The target is a DUF1905 domain-containing protein, possibly just one domain of it. The site, approached here by an antibody Fv, consists of a polar loop, neighboring strands rich in aromatic side chains, and a charged helix.

Target sequence: MEETYRFTSELYRWSERASDTWYFVDVPAEESDEIRDRPRMPRGFGSIRVEATIGGTTWRTSIFPGRERYALPVKRAVREAEGVEPGEPVEVVIRTLD

Starting antibody: VH: EVQLVESGGGLVQPGGSLRLSCAASGFTFRDYSMNWVRQAPGKGLEWVGQIRNKYDSYTTHYAESVKGRFTISRDDSKNSLYLQMNSLKTEDTAVYYCARLYYDQDDPEEYWGQGTTVTVSS VL: DIVMTQTPLSLSVTPGQPASISCKSSQSLTNSLGLTSLNWVLQKPGQSPQRLIYEASNRDSGVPDRFSGSGSGTDFTLKISRVEAEDVGVYYCMQDRSPITFGQGTKLEIK

Co-folded model of the target and the binder:
Amino acid sequence: MEETYRFTSELYRWSERASDTWYFVDVPAEESDEIRDRPRMPRGFGSIRVEATIGGTTWRTSIFPGRERYALPVKRAVREAEGVEPGEPVEVVIRTLD
Amino acid sequence: EVQLVESGGGLVQPGGSLRLSCAASGFTFRDYSMNWVRQAPGKGLEWVGQIRNKYDSYTTHYAESVKGRFTISRDDSKNSLYLQMNSLKTEDTAVYYCARLYYDQDDPEEYWGQGTTVTVSS
Amino acid sequence: DIVMTQTPLSLSVTPGQPASISCKSSQSLTNSLGLTSLNWVLQKPGQSPQRLIYEASNRDSGVPDRFSGSGSGTDFTLKISRVEAEDVGVYYCMQDRSPITFGQGTKLEIK
Repeated sequence: MEETYRFTSELYRWSERASDTWYFVDVPAEESDEIRDRPRMPRGFGSIRVEATIGGTTWRTSIFPGRERYALPVKRAVREAEGVEPGEPVEVVIRTLD
Repeated sequence: EVQLVESGGGLVQPGGSLRLSCAASGFTFRDYSMNWVRQAPGKGLEWVGQIRNKYDSYTTHYAESVKGRFTISRDDSKNSLYLQMNSLKTEDTAVYYCARLYYDQDDPEEYWGQGTTVTVSS
Repeated sequence: DIVMTQTPLSLSVTPGQPASISCKSSQSLTNSLGLTSLNWVLQKPGQSPQRLIYEASNRDSGVPDRFSGSGSGTDFTLKISRVEAEDVGVYYCMQDRSPITFGQGTKLEIK
């Protein structure tokens, strides 16, 4: 049975890597706890496969574990298609695939 | 097909200058940070520096060994990356690689050019 | 700058046998999101470098499953479960937090 989570979070830039700049939204703490507590097969880094939707755009990706919250990467194609910018609240739906 | 092709290498005397170019194709160049990595004869890989994309305001970063002497620039309209090398030293002799060291969970592909050789010698 | 130290610097392996390369960073490579900025790069004789492993343990497309990466924080390992002749070359660990730095390289040869 798949799990679906809906939330609103701020899109932010992340630039701790020398290679490039990423854009993320955080999965809020409550939703992150629910996702973390569900038994599933481990992936190496602890990421979880999801289907994500913002507006009319749906794509498959992974969310990454943080200290409290998972982080969902929002690729350039999605940001451009939906006109979302860093600093804006974004309504997100994710469906876990693992 | 992604391609990175370096050019501009050659023989130059110590204290001289040289400008390397890297022509990119097969991807949307303006979206990616670009890097120069060099390899002296018989030695390991050494990162030289990078220029970030327009979303990070084209900021540049350099290895300490080249700061103040080398300048990285790009022209997104020409899909080109450049390395201006001034005040060259014999220890700058190396093969210079252009590289896209991109990381994205959904597209984590990395590409290297074939390199261009710079020889700094009397 | 983050110093990357590889051991051993040279490996000679009988075909079909395992190989293991260690890489230690002078600082943690785990960022505030739990991502690990450690890569393994192979340079075969006469070729440009090519990445094998990203984020410590993820194989790049086309990399055989006999290659595996592990580790976290400051200690990392690349393992080849069964070395083949095509695996010869120099293996580098590389961190990309900032600025990018490479290990010294480990030359793998067939004996």

Numbering runs sequentially along each chain rather than by an antibody scheme. All structures and binding effects here are computed, and none has been measured. Each candidate is compared with the baseline, the best design up to that point.

Q: What comes of swapping light-chain Asn31 to Leu in CDR-L1?

A: The calculation favors it. Asn rests against target Trp14, while Leu contacts both Trp14 and Arg17. A nonpolar side chain plausibly suits the indole ring and the arginine's hydrocarbon stem. The swap enters the baseline.

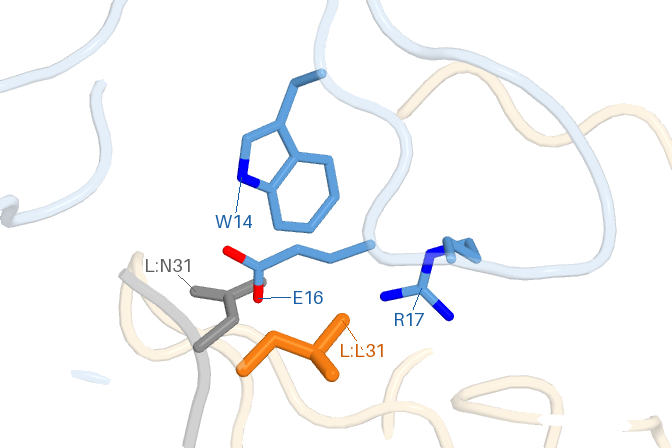
Light-chain Asn31 to Leu, with the old side chain gray, the new one orange, and target Trp14, Glu16 and Arg17 blue. Only one of the repeated predictions is pictured each time, with dashes for its possible hydrogen bonds; the text counts only contacts that most of the models share.

Q: How does heavy-chain Tyr103 to Thr fare alongside light-chain Leu33 to Phe and Leu35 to Phe?

A: This candidate is predicted to bind better, and all three swaps carry forward. In CDR-L1, both rings retain the leucines' contacts, including target Trp14; Phe33 adds target Pro65 and Gly66, and Phe35 adds target Phe24. In CDR-H3, Thr keeps the backbone hydrogen bond to target Trp22 but lies against Ser19 instead of Arg17 and Trp22. Fuller coverage of the aromatic patch may explain the gain, though no swap can be credited individually.

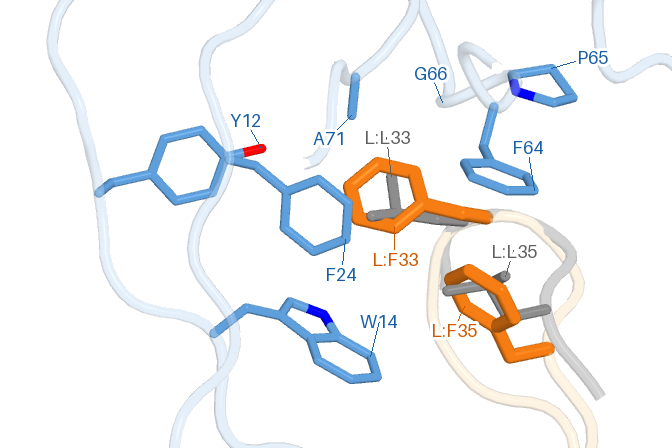
Light-chain Leu33 to Phe and Leu35 to Phe beside target Trp14, Phe24, Phe64 and Pro65.

Q: What about heavy-chain Arg52 to Asn with Tyr102 to Gln?

A: The pair comes out behind in the prediction. In CDR-H2, Arg touches target Ser19 and Asp20, whereas Asn finds no lasting partner. In CDR-H3, Gln trades the ring's packing against target Arg17 and Trp22 for hydrogen bonds to Ser19 and Thr21. The new polar contacts apparently do not repay the losses.

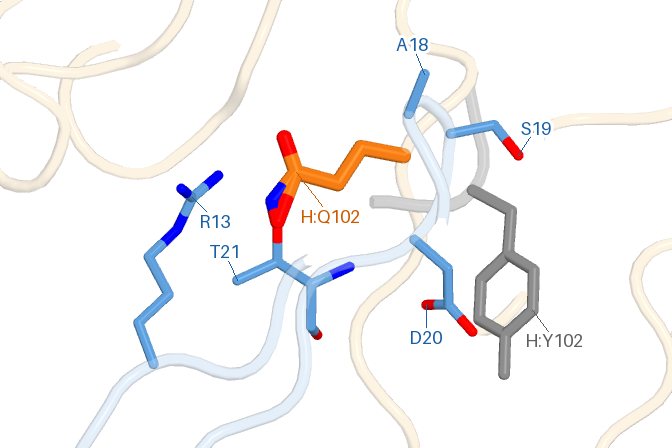
Heavy-chain Tyr102 to Gln near target Ser19, Asp20 and Thr21, with the old binder overlaid on the new pose.

Q: How does light-chain Leu31 to Tyr compare?

A: It is predicted to bind far worse, so Leu stays. Tyr preserves the contact with target Trp14 and adds packing and a hydrogen bond to Arg17, which does not explain the drop. Its bulk may shift the target loop, since heavy-chain Asn53 loses its hold on target Asp20.

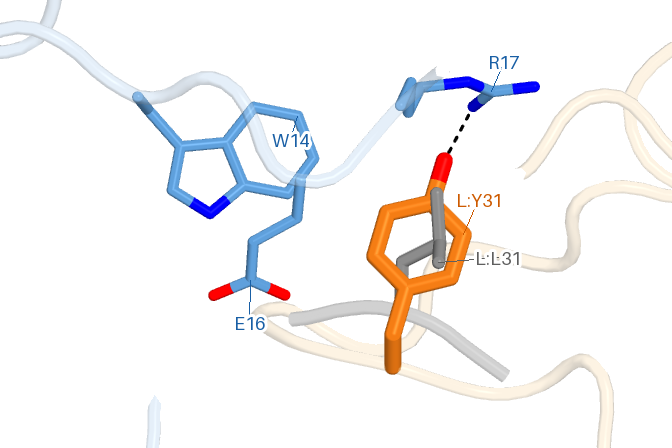
Light-chain Leu31 to Tyr beside target Trp14, Glu16 and Arg17.

Q: What does heavy-chain Arg52 to Ala do alone?

A: It is predicted to be tolerated, with essentially no change, and the baseline stands. Ala gives up the hydrogen bond to the target's Ser19 backbone and the packing against Ser19 and Asp20. Those contacts therefore seem dispensable here, suggesting that their loss alone does not explain the earlier Asn and Gln result.

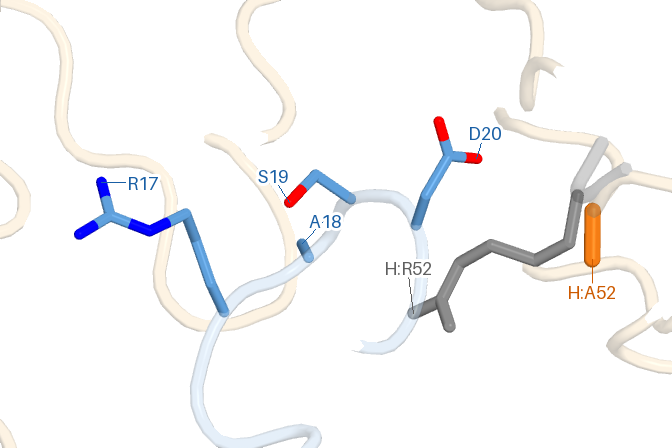
Heavy-chain Arg52 to Ala by the target loop from Arg17 through Asp20.

Q: What if heavy-chain Asp56 to Ile joins light-chain Ser32 to Met and Gly34 to Thr?

A: The calculation strongly disfavors the combination. Ile forfeits a salt bridge to target Arg13 and hydrogen bonds to Thr21. Met still meets target Trp14 but loses serine's hydrogen bonds to Glu16, while Thr, like Gly, only grazes the target. Stripping partners from these polar groups is a likely cost.

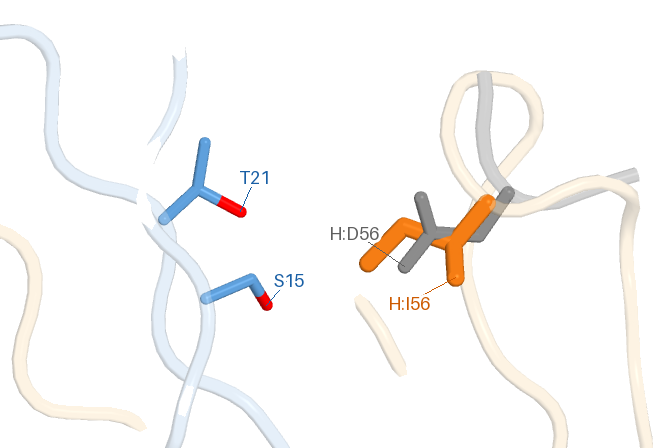
Heavy-chain Asp56 to Ile near target Ser15 and Thr21, with the old binder overlaid on the new pose.

Q: And heavy-chain Gln105 to Val with light-chain Gly34 to Phe and Asp96 to Trp?

A: These swaps are expected to hurt badly. Val loses a hydrogen bond to the target's Tyr23 backbone but reaches Phe64 and Pro73, and Phe settles against target Phe45 and Pro65. In CDR-L3, Trp removes the salt bridge to target Arg17, and light-chain Glu55 loses its own. Leaving that arginine without countercharge may outweigh the added packing.

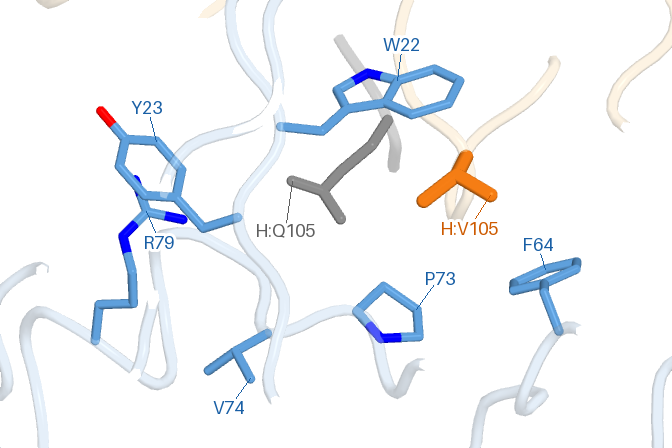
Heavy-chain Gln105 to Val among target Trp22, Tyr23, Phe64 and Pro73.

Q: What follows from heavy-chain Asp31 to His and light-chain Pro99 to Gly?

A: The pair is predicted to be advantageous and joins the baseline. In CDR-H1, His stays against target Arg76, exchanging the salt bridge there for a hydrogen bond to Glu80. Heavy-chain Arg30 also gains a salt bridge to target Glu80, perhaps helped by removal of the nearby negative charge. Gly brushes target Ala18, where Pro has no persistent contact, and may loosen CDR-L3. Either swap could be responsible.

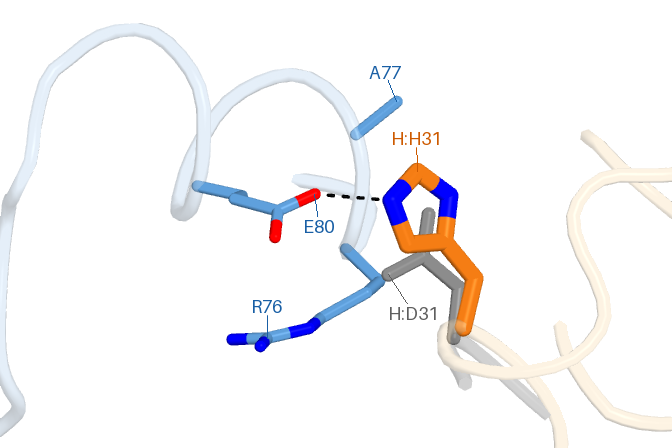
Heavy-chain Asp31 to His near target Arg76 and Glu80, with the old binder overlaid on the new pose.

Q: How do heavy-chain Tyr102 to Thr and Gln105 to Leu perform?

A: This candidate is predicted to bind worse. Leu touches target Trp22 and Phe64 just as Gln does. Thr, however, loses tyrosine's packing against target Arg17 and Trp22 and its backbone hydrogen bond to Ser19. The missing ring is a plausible cause, though it is not tested alone.

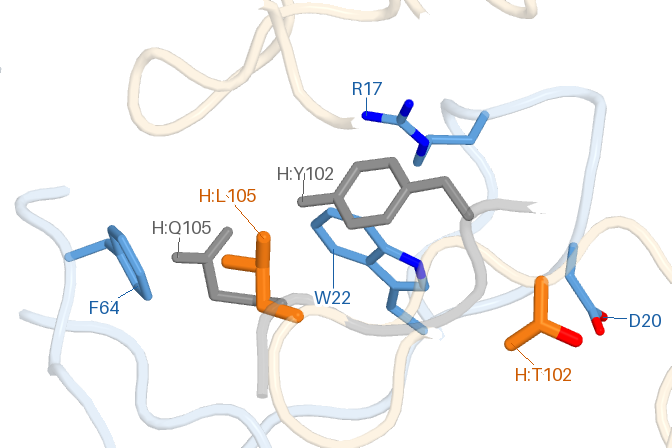
Heavy-chain Tyr102 to Thr and Gln105 to Leu with target Arg17, Asp20, Trp22 and Phe64.

Q: What about heavy-chain Arg52 to Lys and Asp106 to Thr, plus light-chain Ser32 to Glu?

A: Together they come out far behind in the prediction. Lys, like Arg, hydrogen-bonds to the target loop's backbone, but Thr drops aspartate's bond to target Thr61. Glu replaces serine's hydrogen bonds to target Glu16 with a nearby negative charge, which probably repels it.

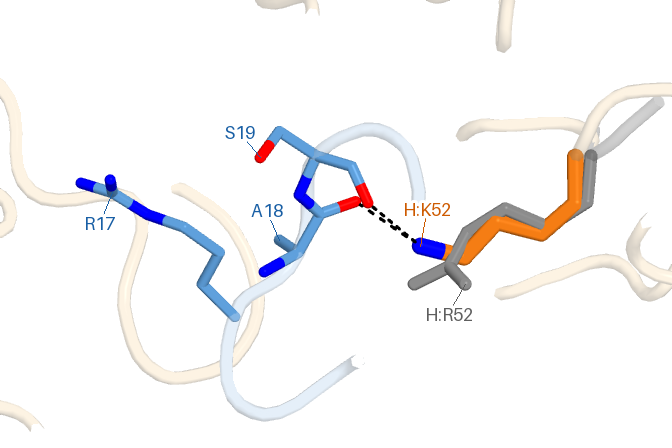
Heavy-chain Arg52 to Lys near target Arg17, Ala18 and Ser19, with the old binder overlaid on the new pose.

Q: Where do heavy-chain Asp56 to Glu and Leu101 to Ile lead?

A: They come out about level in the prediction and are not adopted. Glu preserves the salt bridge to target Arg13 and the hydrogen bond to Tyr23, adding one to Thr21. Ile only skims target Ser19, where Leu makes no stable contact. The chemistry changes little, which fits the outcome.

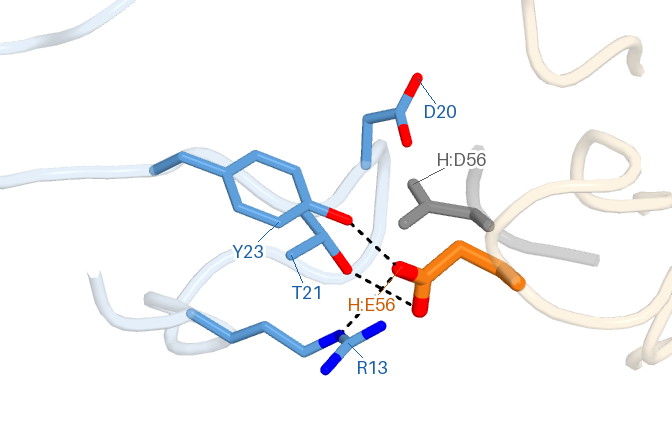
Heavy-chain Asp56 to Glu beside target Arg13, Asp20, Thr21 and Tyr23.

Q: What happens with heavy-chain Asp104 to Tyr and light-chain Gly34 to Trp?

A: The pair is predicted to be severely damaging. Both original residues make only glancing contact, whereas Tyr lies against target Trp22 and Pro73, and Trp against target Phe45. Elsewhere, heavy-chain Arg30 and Asp56 lose their bonds to target Glu80 and Tyr23, respectively. The large rings may gain local contact by disturbing the wider fit.

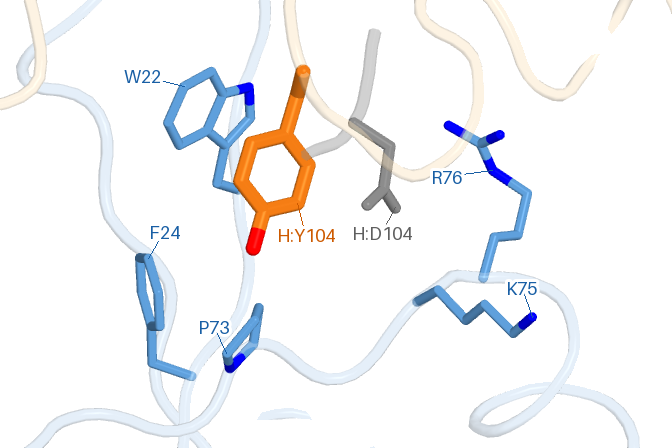
Heavy-chain Asp104 to Tyr near target Trp22, Pro73, Lys75 and Arg76.

Q: What if heavy-chain Asp56 to Glu and Leu101 to Ile are combined with light-chain Ile100 to Phe?

A: The calculation disfavors this candidate. Glu still pairs with target Arg13, and the new Ile remains marginal. Phe extends the light-chain contact from target Ser19 to Ala18 as well, but heavy-chain Tyr102 loses contacts with target Arg17 and Ser19. Because the heavy-chain pair is neutral by itself, Phe appears responsible in this setting, perhaps by crowding the loop.

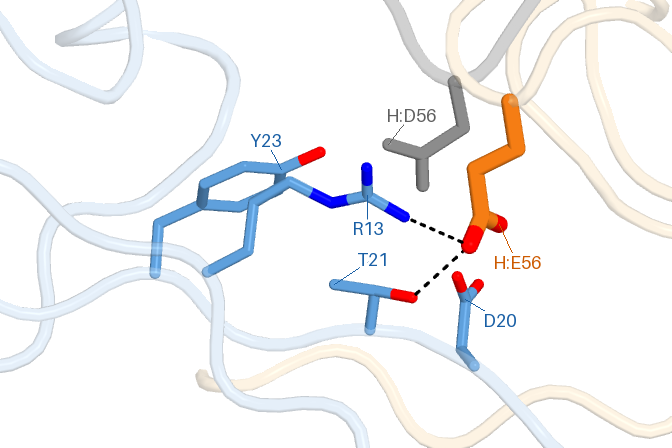
Heavy-chain Asp56 to Glu with target Arg13, Thr21 and Tyr23.

Q: How do heavy-chain Arg52 to Pro and Tyr102 to Phe fare?

A: They are expected to hurt greatly. Pro abandons arginine's contacts with target Ala18, Asp20 and Thr21, and may distort CDR-H2. Phe sits against target Asp20 instead of Arg17 and Trp22, so keeping a ring does not guarantee tyrosine's contacts. The effects of proline and the missing hydroxyl cannot be separated.

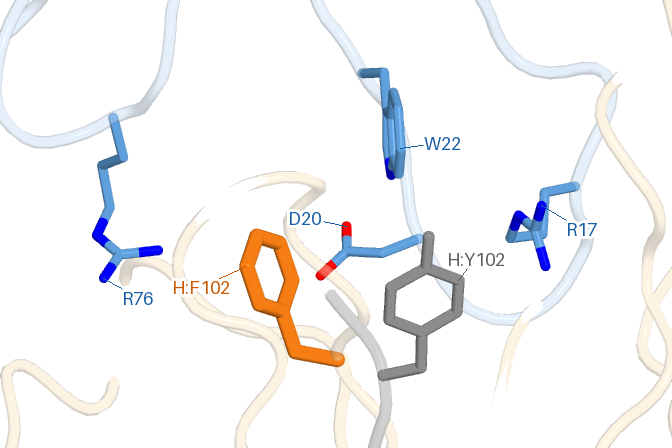
Heavy-chain Tyr102 to Phe among target Arg17, Asp20, Trp22 and Arg76.

Q: What is the effect of light-chain Ser37 to Trp?

A: It is strongly disfavored by the calculation. Ser scarcely reaches target Arg17, while Trp presses against Trp14, Arg17 and Trp22. Meanwhile, heavy-chain Tyr102 loses contact with target Arg17, and heavy-chain Arg30 loses its salt bridge. The indole probably intrudes on space the existing arrangement needs.

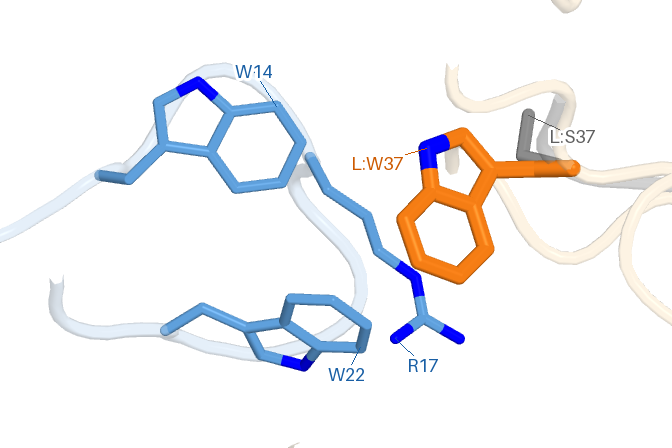
Light-chain Ser37 to Trp beside target Trp14, Arg17 and Trp22.

Q: What does heavy-chain Asp56 to Glu do by itself?

A: It is predicted to be tolerated without clear benefit, so Asp stays. Glu maintains the links to target Arg13 and Tyr23 and adds packing and a hydrogen bond at Thr21. Either length of acidic side chain seems to serve.

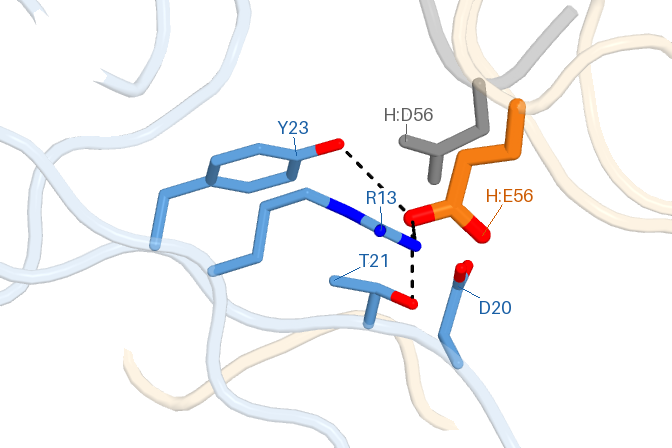
Heavy-chain Asp56 to Glu near target Arg13, Asp20, Thr21 and Tyr23.

Q: Which design is best overall?

A: It carries heavy-chain Asp31 to His and Tyr103 to Thr, with light-chain Asn31 to Leu, Leu33 to Phe, Leu35 to Phe and Pro99 to Gly. It comes out far ahead of the start in the prediction, with moderate confidence in the modelled interface.

Its sequence: VH: EVQLVESGGGLVQPGGSLRLSCAASGFTFRHYSMNWVRQAPGKGLEWVGQIRNKYDSYTTHYAESVKGRFTISRDDSKNSLYLQMNSLKTEDTAVYYCARLYTDQDDPEEYWGQGTTVTVSS VL: DIVMTQTPLSLSVTPGQPASISCKSSQSLTLSFGFTSLNWVLQKPGQSPQRLIYEASNRDSGVPDRFSGSGSGTDFTLKISRVEAEDVGVYYCMQDRSGITFGQGTKLEIK

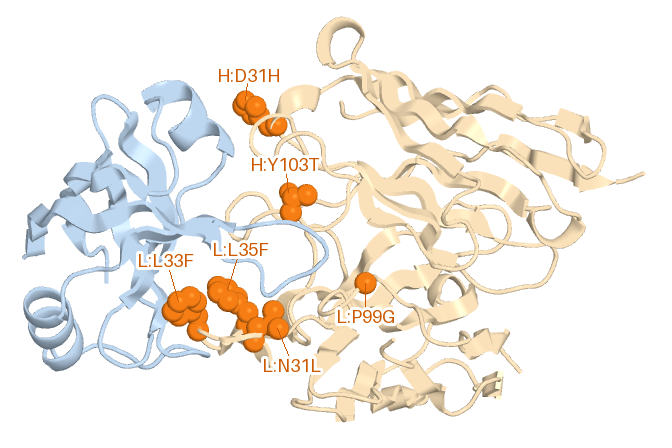
The whole complex, with the target pale blue, the binder pale orange, and side chains that differ from the start as orange spheres.

Q: What does this target want from a binder?

A: The predictions favor nonpolar coverage of target Trp14, Trp22, Phe24 and Phe64. Light-chain Leu31 helps on its own, while light-chain Phe33 and Phe35 are supported as a group with heavy-chain Thr103.

Around that patch, favored designs keep matched polar partners: light-chain Glu55 and Asp96 for target Arg17, light-chain Ser32 for target Glu16, an acid at heavy-chain position 56 for target Arg13, and heavy-chain Arg30 and His31 for target Glu80. They also retain heavy-chain Tyr102, although its replacements are only tested alongside other swaps.

The calculations argue against large aromatics at light-chain positions 31, 37 and 100 and, less directly, against bulk at light-chain 34, an acid facing target Glu16, or removal of the acids around target Arg17. Extra packing appears useful only when the surrounding polar network can accommodate it.